The target was SirA, the sporulation inhibitor of replication protein from Halobacillus, and the sequence used may represent one domain of it.

Target sequence: MQFAVYAVKRDVTEKYYYKVDLLKRFFEECHNFSSSPIYMNQLDYITTHFSFYDWLKKIHGNHTDLKERLFDCEINYDILDGKNCCCLFQCDSLWQAERVLFQPLRMCDQTFFIIEESGEHYGWISPLISQRLLS

Starting design, an 88-residue minibinder: SKEKLDEIRKKRKEKGEENSYYSEGAVAALQVFLGAMFGEEGVKKLTEEEFKKKYREILEEDGYSEEEIEIILEEIVEAFKKVKEELA

Predicted starting complex, target first:
């Protein structure tokens, strides 16, 4: 299984929290046309920088499995000026994704949007405190 | 010039960028972008002329040439019209 993970700006999260299908289409379009300056500019406006490897390494310690599971997205760095707004995560199951990726991501003060490569699993990964506030 | 514009259009075709304004994905992407910038009610009030003016400013700040801007605006205006239909 493979997940694409996007770090989303807070004000965008607030505006689009209930429009999950629209956001899924947005990120899929940006992925399919990742060489397009138009989509990369739109992606840049919607997203924020997040150091996925450094955060997950901080939570899990020195595990070689992270280097074998976590990959940078192929995005035009000239347009994004070195910004890292997304990553790819390889896993064997949803259980592994929950333990290794989703739970650690909920522990920081950043909201993420995830899309599994088949399109069957997608949605928000929100900070635990923000989830309490939204409920 | 026309020759310069045609050369830029050819390069965009070779990169696979020319079809962005006809897809449902392109419309969704622009809707998310404009909604993030102006809010849904702001987008409903936005005219085609106001959209083109604002998007030109964004492209100029990002360093696009006048020729590139004209081509990009031609493409993105069709998606904007569909965004307005979706919000109607």

The site was mostly helical and included nonpolar and aromatic residues (Y16, L22, L23, F26, P37, I38, Y39, Y45, I46), charged ones (K15, R25, E29) and polar N41 and Q42, with K19, F33, S35 and S36 in loops. All structures and binding effects here were computed, and experiments would be needed to confirm them. Each step was compared with the parent sequence, the best design up to that point.

The first step, S20R+L30S, gave a poorer predicted binder. The binder's S20 had rested against target Y39 and hydrogen-bonded to it through the backbone, while L30 only grazed target Q42. The variant could not be placed reliably. Arginine may have crowded the loop, or serine may have weakened the binder's own packing.

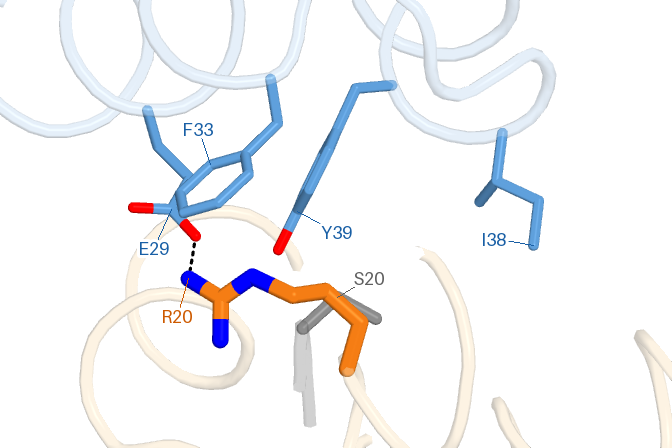
S20R near target E29, F33, I38 and Y39, with the old side chain gray, the new one orange and target residues blue. Here and below, any dashes link polar atoms that lie close in one sampled model; the text follows the consensus of the predictions, so the two can differ.

Q31L+I76A was expected to hurt. Leucine at binder position 31 still packed against target L22, but the backbone hydrogen bond to target Y16 disappeared. Shortening I76 also removed a light touch on target I38 and Q42. Either loss could have contributed.

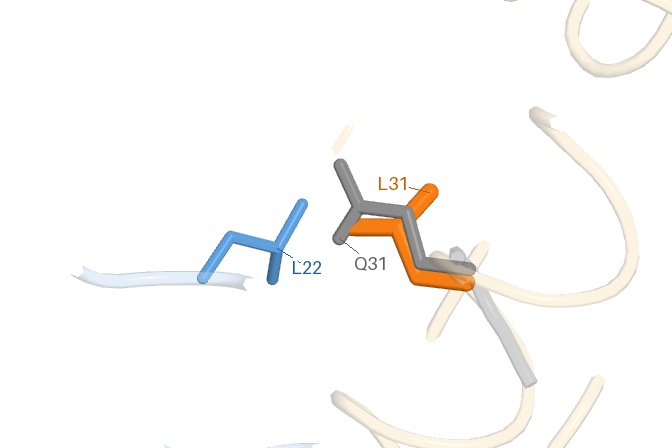
Q31L beside target L22.

A26D+A29Y was predicted to diminish binding sharply. The binder's A26 had made a backbone hydrogen bond to target E29, and A29 had nestled against target F26, E29 and Y39. No dependable pose remained, plausibly because aspartate brought a like charge near the target's glutamate and tyrosine needed more room than alanine.

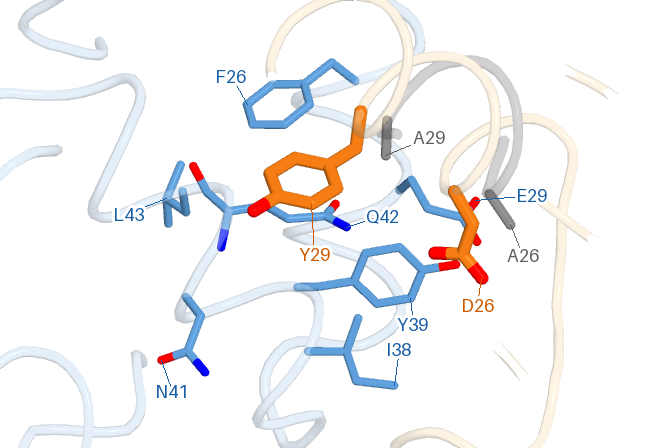
A29Y+A26D laid onto the parent's pose, near target F26, E29, Y39 and Q42.

Q31V+V32A made a far poorer predicted binder. Both binder residues had formed backbone hydrogen bonds to target Y16, and V32 had filled a hydrophobic patch of target Y16, L22, L23, F26 and I46. Alanine would cover much less of it, which may explain why the binding mode became uncertain, though Q31V could have shared the blame.

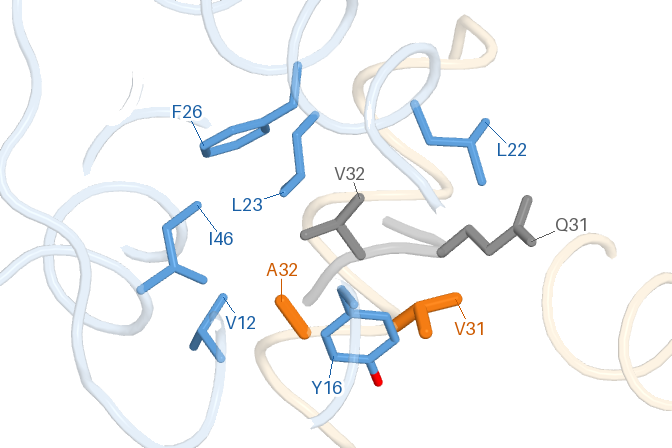
V32A+Q31V among target V12, Y16, L22, L23, F26 and I46.

R12G+A29D+Y55F was predicted to be very harmful and left the complex poorly defined. Aspartate at binder position 29 would put a negative charge against the target's F26, Y39 and acidic E29. The binder's R12 had no stable contact and Y55 only brushed target I38 and Q42, but glycine can also loosen a helix.

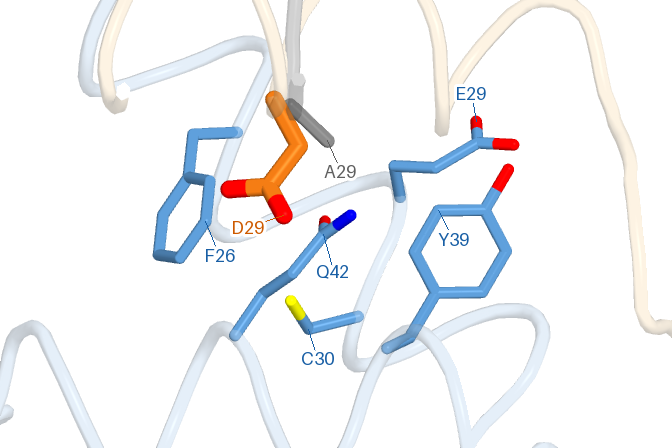
A29D laid onto the parent's pose, near target F26, E29, Y39 and Q42.

S23W+E40Q+D62T was expected to hurt badly. The binder's E40 had formed a salt bridge with target K19, D62 had hydrogen-bonded to target N41, and S23 had skimmed target E29. Removing two charges and adding a large ring gave several possible reasons why no trustworthy pose emerged.

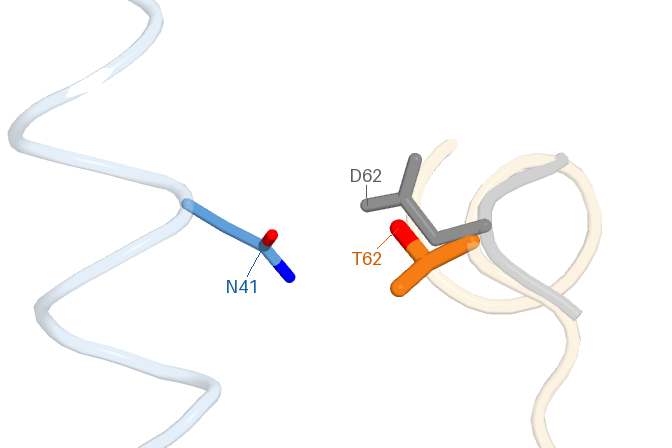
D62T laid onto the parent's pose, beside target N41.

G35A+I76K was inferior by the score, and its placement was uncertain. The binder's G35 had lain just against target K15 and Y16, where even a methyl group might intrude. Lysine at 76 replaced a nonpolar side chain at the edge of target I38 and Q42 with a charged one.

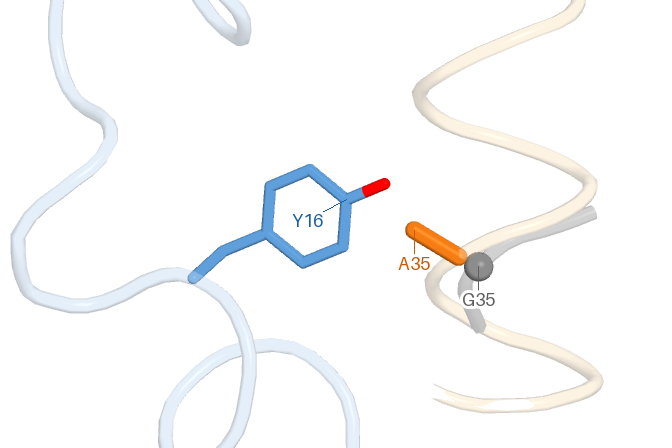
G35A beside target Y16.

K13E+I71V gave a better predicted binder. Neither binder position made a lasting contact with the target before or after, so the contacts did not explain the gain. An effect on the binder's own fold or charge was possible. This variant became the parent sequence.

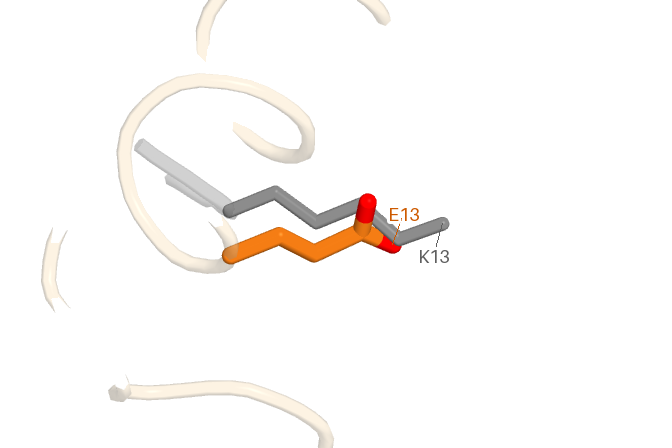
K13E with the old binder laid onto the new pose and no target residue close enough to draw.

E17M+A26R+L59Y was predicted to be strongly harmful. In the parent, binder A26 lightly touched target E29 and Y39, L59 grazed target I38, and E17 had no regular partner. The variant found no reliable pose. Although arginine could in principle pair with the target's glutamate, it or the tyrosine may have been too bulky.

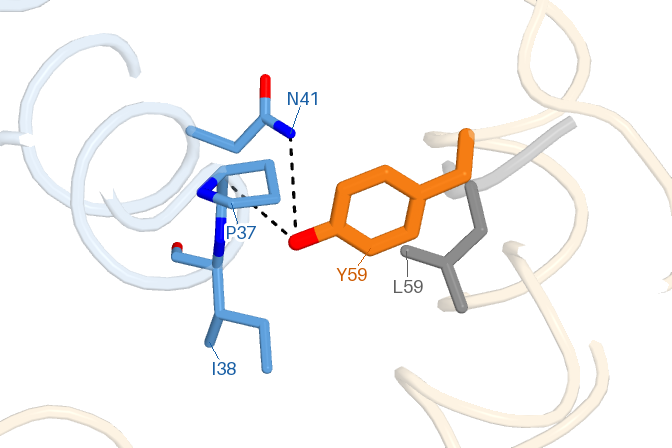
L59Y near target P37, I38 and N41.

E17L+I76V was expected to hurt considerably. Binder position 17 still made no steady contact, valine lost the faint touch of I76 on target I38 and Q42, and the binder's S20 lost its backbone hydrogen bond to target Y39. These small changes did not clearly account for so large a drop.

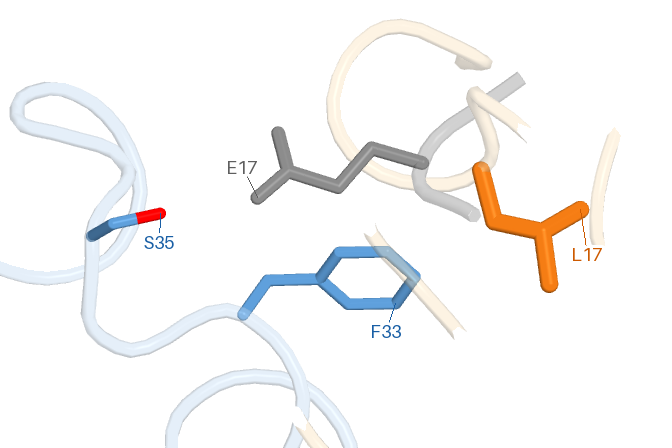
E17L near target F33 and S35.

E17P+F33Y was predicted to be harmless, with no clear gain, and was not kept. Proline packed against the target's F33, while the binder's new Y33 retained its packing on target Q42 and Y45, suggesting room for a hydroxyl. The bond from binder S20 to target Y39 vanished again, so it appeared dispensable.

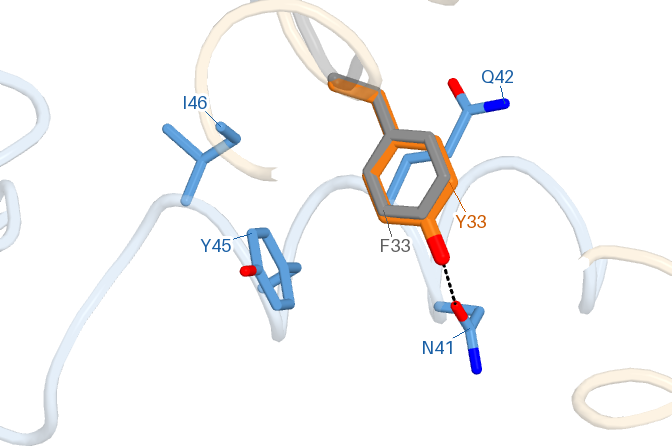
F33Y near target N41, Q42, Y45 and I46.

Y21F+S23D+M37F was predicted to diminish binding greatly, with no settled pose. In the parent, binder Y21 hydrogen-bonded to target S36 and packed on target I38 and Y39, and M37 leaned on target Y45. Phenylalanine at 21 lacked the hydroxyl, aspartate at 23 risked repelling target E29, and a rigid ring at 37 may have fitted less well than methionine.

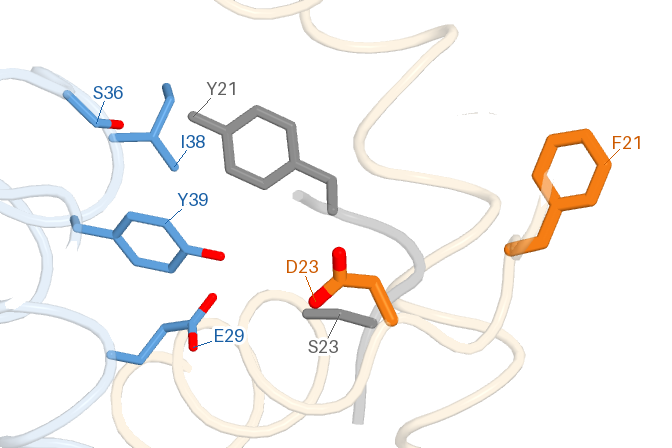
Y21F+S23D laid onto the parent's pose, near target E29, S36, I38 and Y39.

S23F+E24K+G35A was far inferior by the score. The binder's E24 had made a salt bridge with target R25, an attraction that lysine would turn into repulsion. Added bulk at 23, near target E29, or at 35, near target K15 and Y16, may also have left the variant without a credible pose.

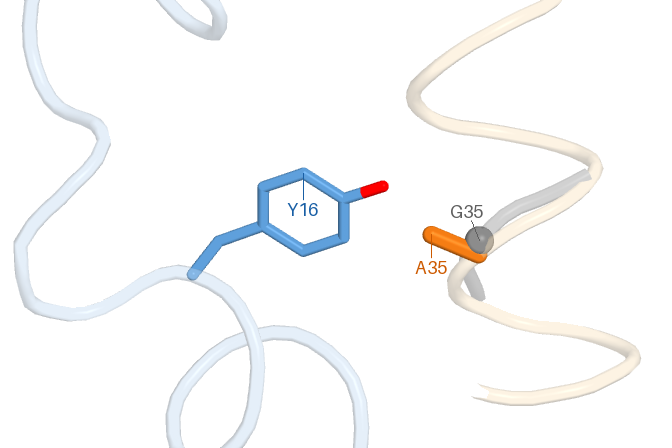
G35A next to target Y16.

K15Y+G25Y+Y64L produced a much poorer predicted binder that could not be positioned reliably. The binder's G25 had just touched target E29, perhaps leaving no space for a ring, and leucine removed the aromatic face that Y64 had laid on target P37. Binder K15 had no persistent contact in this parent.

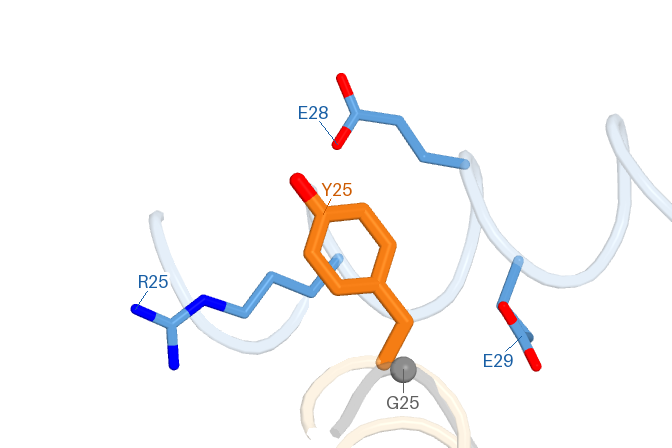
G25Y near target R25, E28 and E29.

E24D+A29L+Y64F was expected to hurt severely, and the pose was again indeterminate. Aspartate kept the charge at binder position 24 but had less reach toward target R25, and phenylalanine kept a ring for target P37. The likelier culprit was leucine against target F26, E29 and Y39, since all three larger replacements for binder A29 had accompanied steep declines.

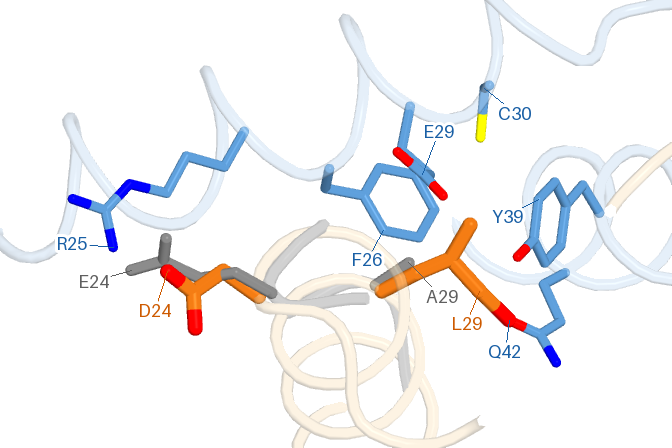
A29L+E24D near target R25, F26, E29 and Y39.

V32A+K82E+E86V was predicted to be highly harmful and yielded no convincing pose. Binder K82 and E86 had no stable target contacts, which pointed to the loss of valine from the patch around target L22, L23 and F26. V32A had now fared badly with two different sets of companions, though it was never tried alone.

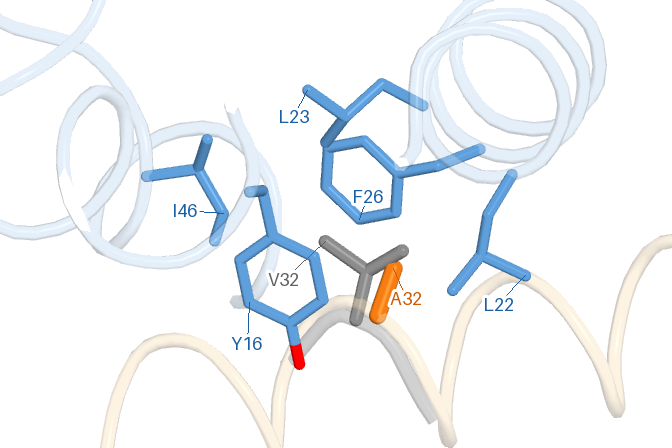
V32A among target Y16, L22, L23, F26 and I46.

D62N+G63N+I72L was predicted to boost binding greatly. The binder's D62 had only brushed target N41 in this parent, whereas N62 packed on target P37. L72 preserved the packing on target I38, and N63 made no steady contact. Elsewhere, binder E17 reached target S36 and E18 reached target F33, although E18 neared the like charge of target E29 and binder S20 lost its bond to target Y39. The binder may have settled into a closer fit, but no single substitution could be credited. All three entered the parent sequence.

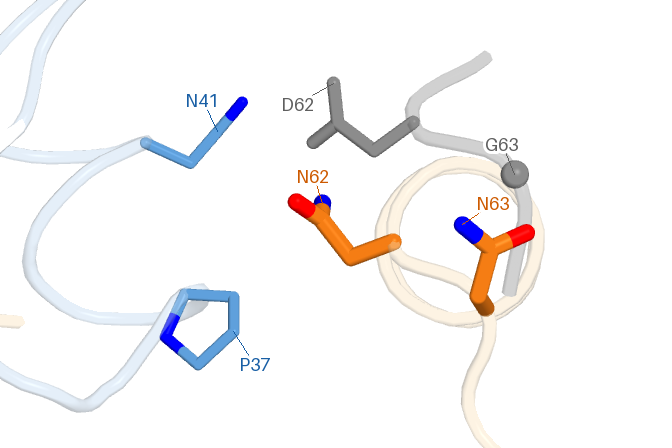
D62N+G63N near target P37 and N41.

E17V+Y21F+L72F made a much poorer predicted binder. Valine kept contact with target S36 but lost S35, and F72 still packed on target I38. Binder F21 held on to target I38 but lost both the hydrogen bond to target S36 and the packing on target Y39, suggesting that tyrosine's hydroxyl helped seat this loop.

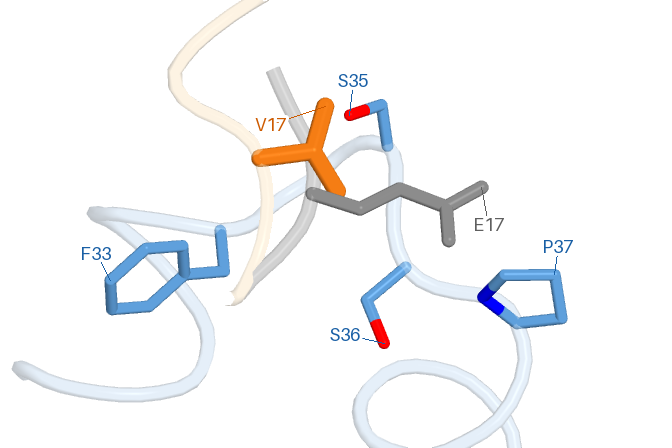
E17V near target F33, S35, S36 and P37.

The best design overall carried K13E+D62N+G63N+I71V+I72L. It was a far better predicted binder than the starting design, with a confidently modelled interface.

Final sequence: SKEKLDEIRKKREEKGEENSYYSEGAVAALQVFLGAMFGEEGVKKLTEEEFKKKYREILEENNYSEEEIEVLLEEIVEAFKKVKEELA

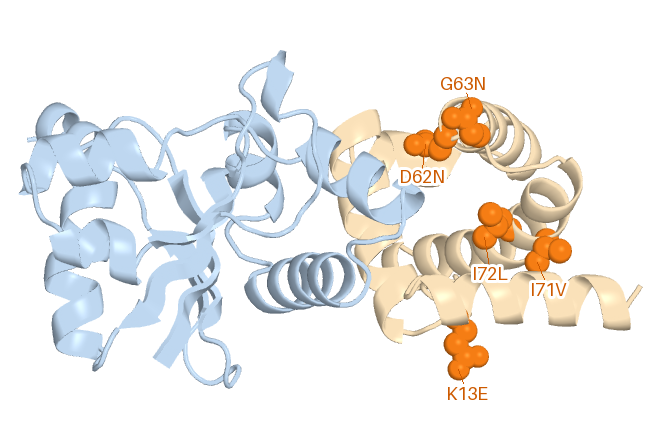
The final complex, with the target pale blue, the binder pale orange and side chains that differ from the start as orange spheres.

Since every step combined substitutions, the preferences of single positions remained inferences. The predictions favored a binder whose second helix set V32 into the hydrophobic patch of target Y16, L22, L23, F26 and I46, with Q31 beside it and a small A29 against target F26 and Y39. Binder position 33 accepted phenylalanine or tyrosine against target Q42 and Y45, and A36 and M37 also covered that tyrosine. Around target P37 and I38, the favored arrangement was binder N62, aromatic Y64 and aliphatic L59 and L72. The polar anchors were binder Y21 to target S36, E24 to target R25, and Y55 to target Q42.

The predictions disfavored variants that enlarged binder positions 23, 25, 26, 29 or 35, shrank V32, replaced I76, removed the hydroxyl of Y21 or reversed the charge at 24. Acidic substitutions at binder 23, 26 and 29, close to the target's E29, likewise appeared only in much poorer predicted binders.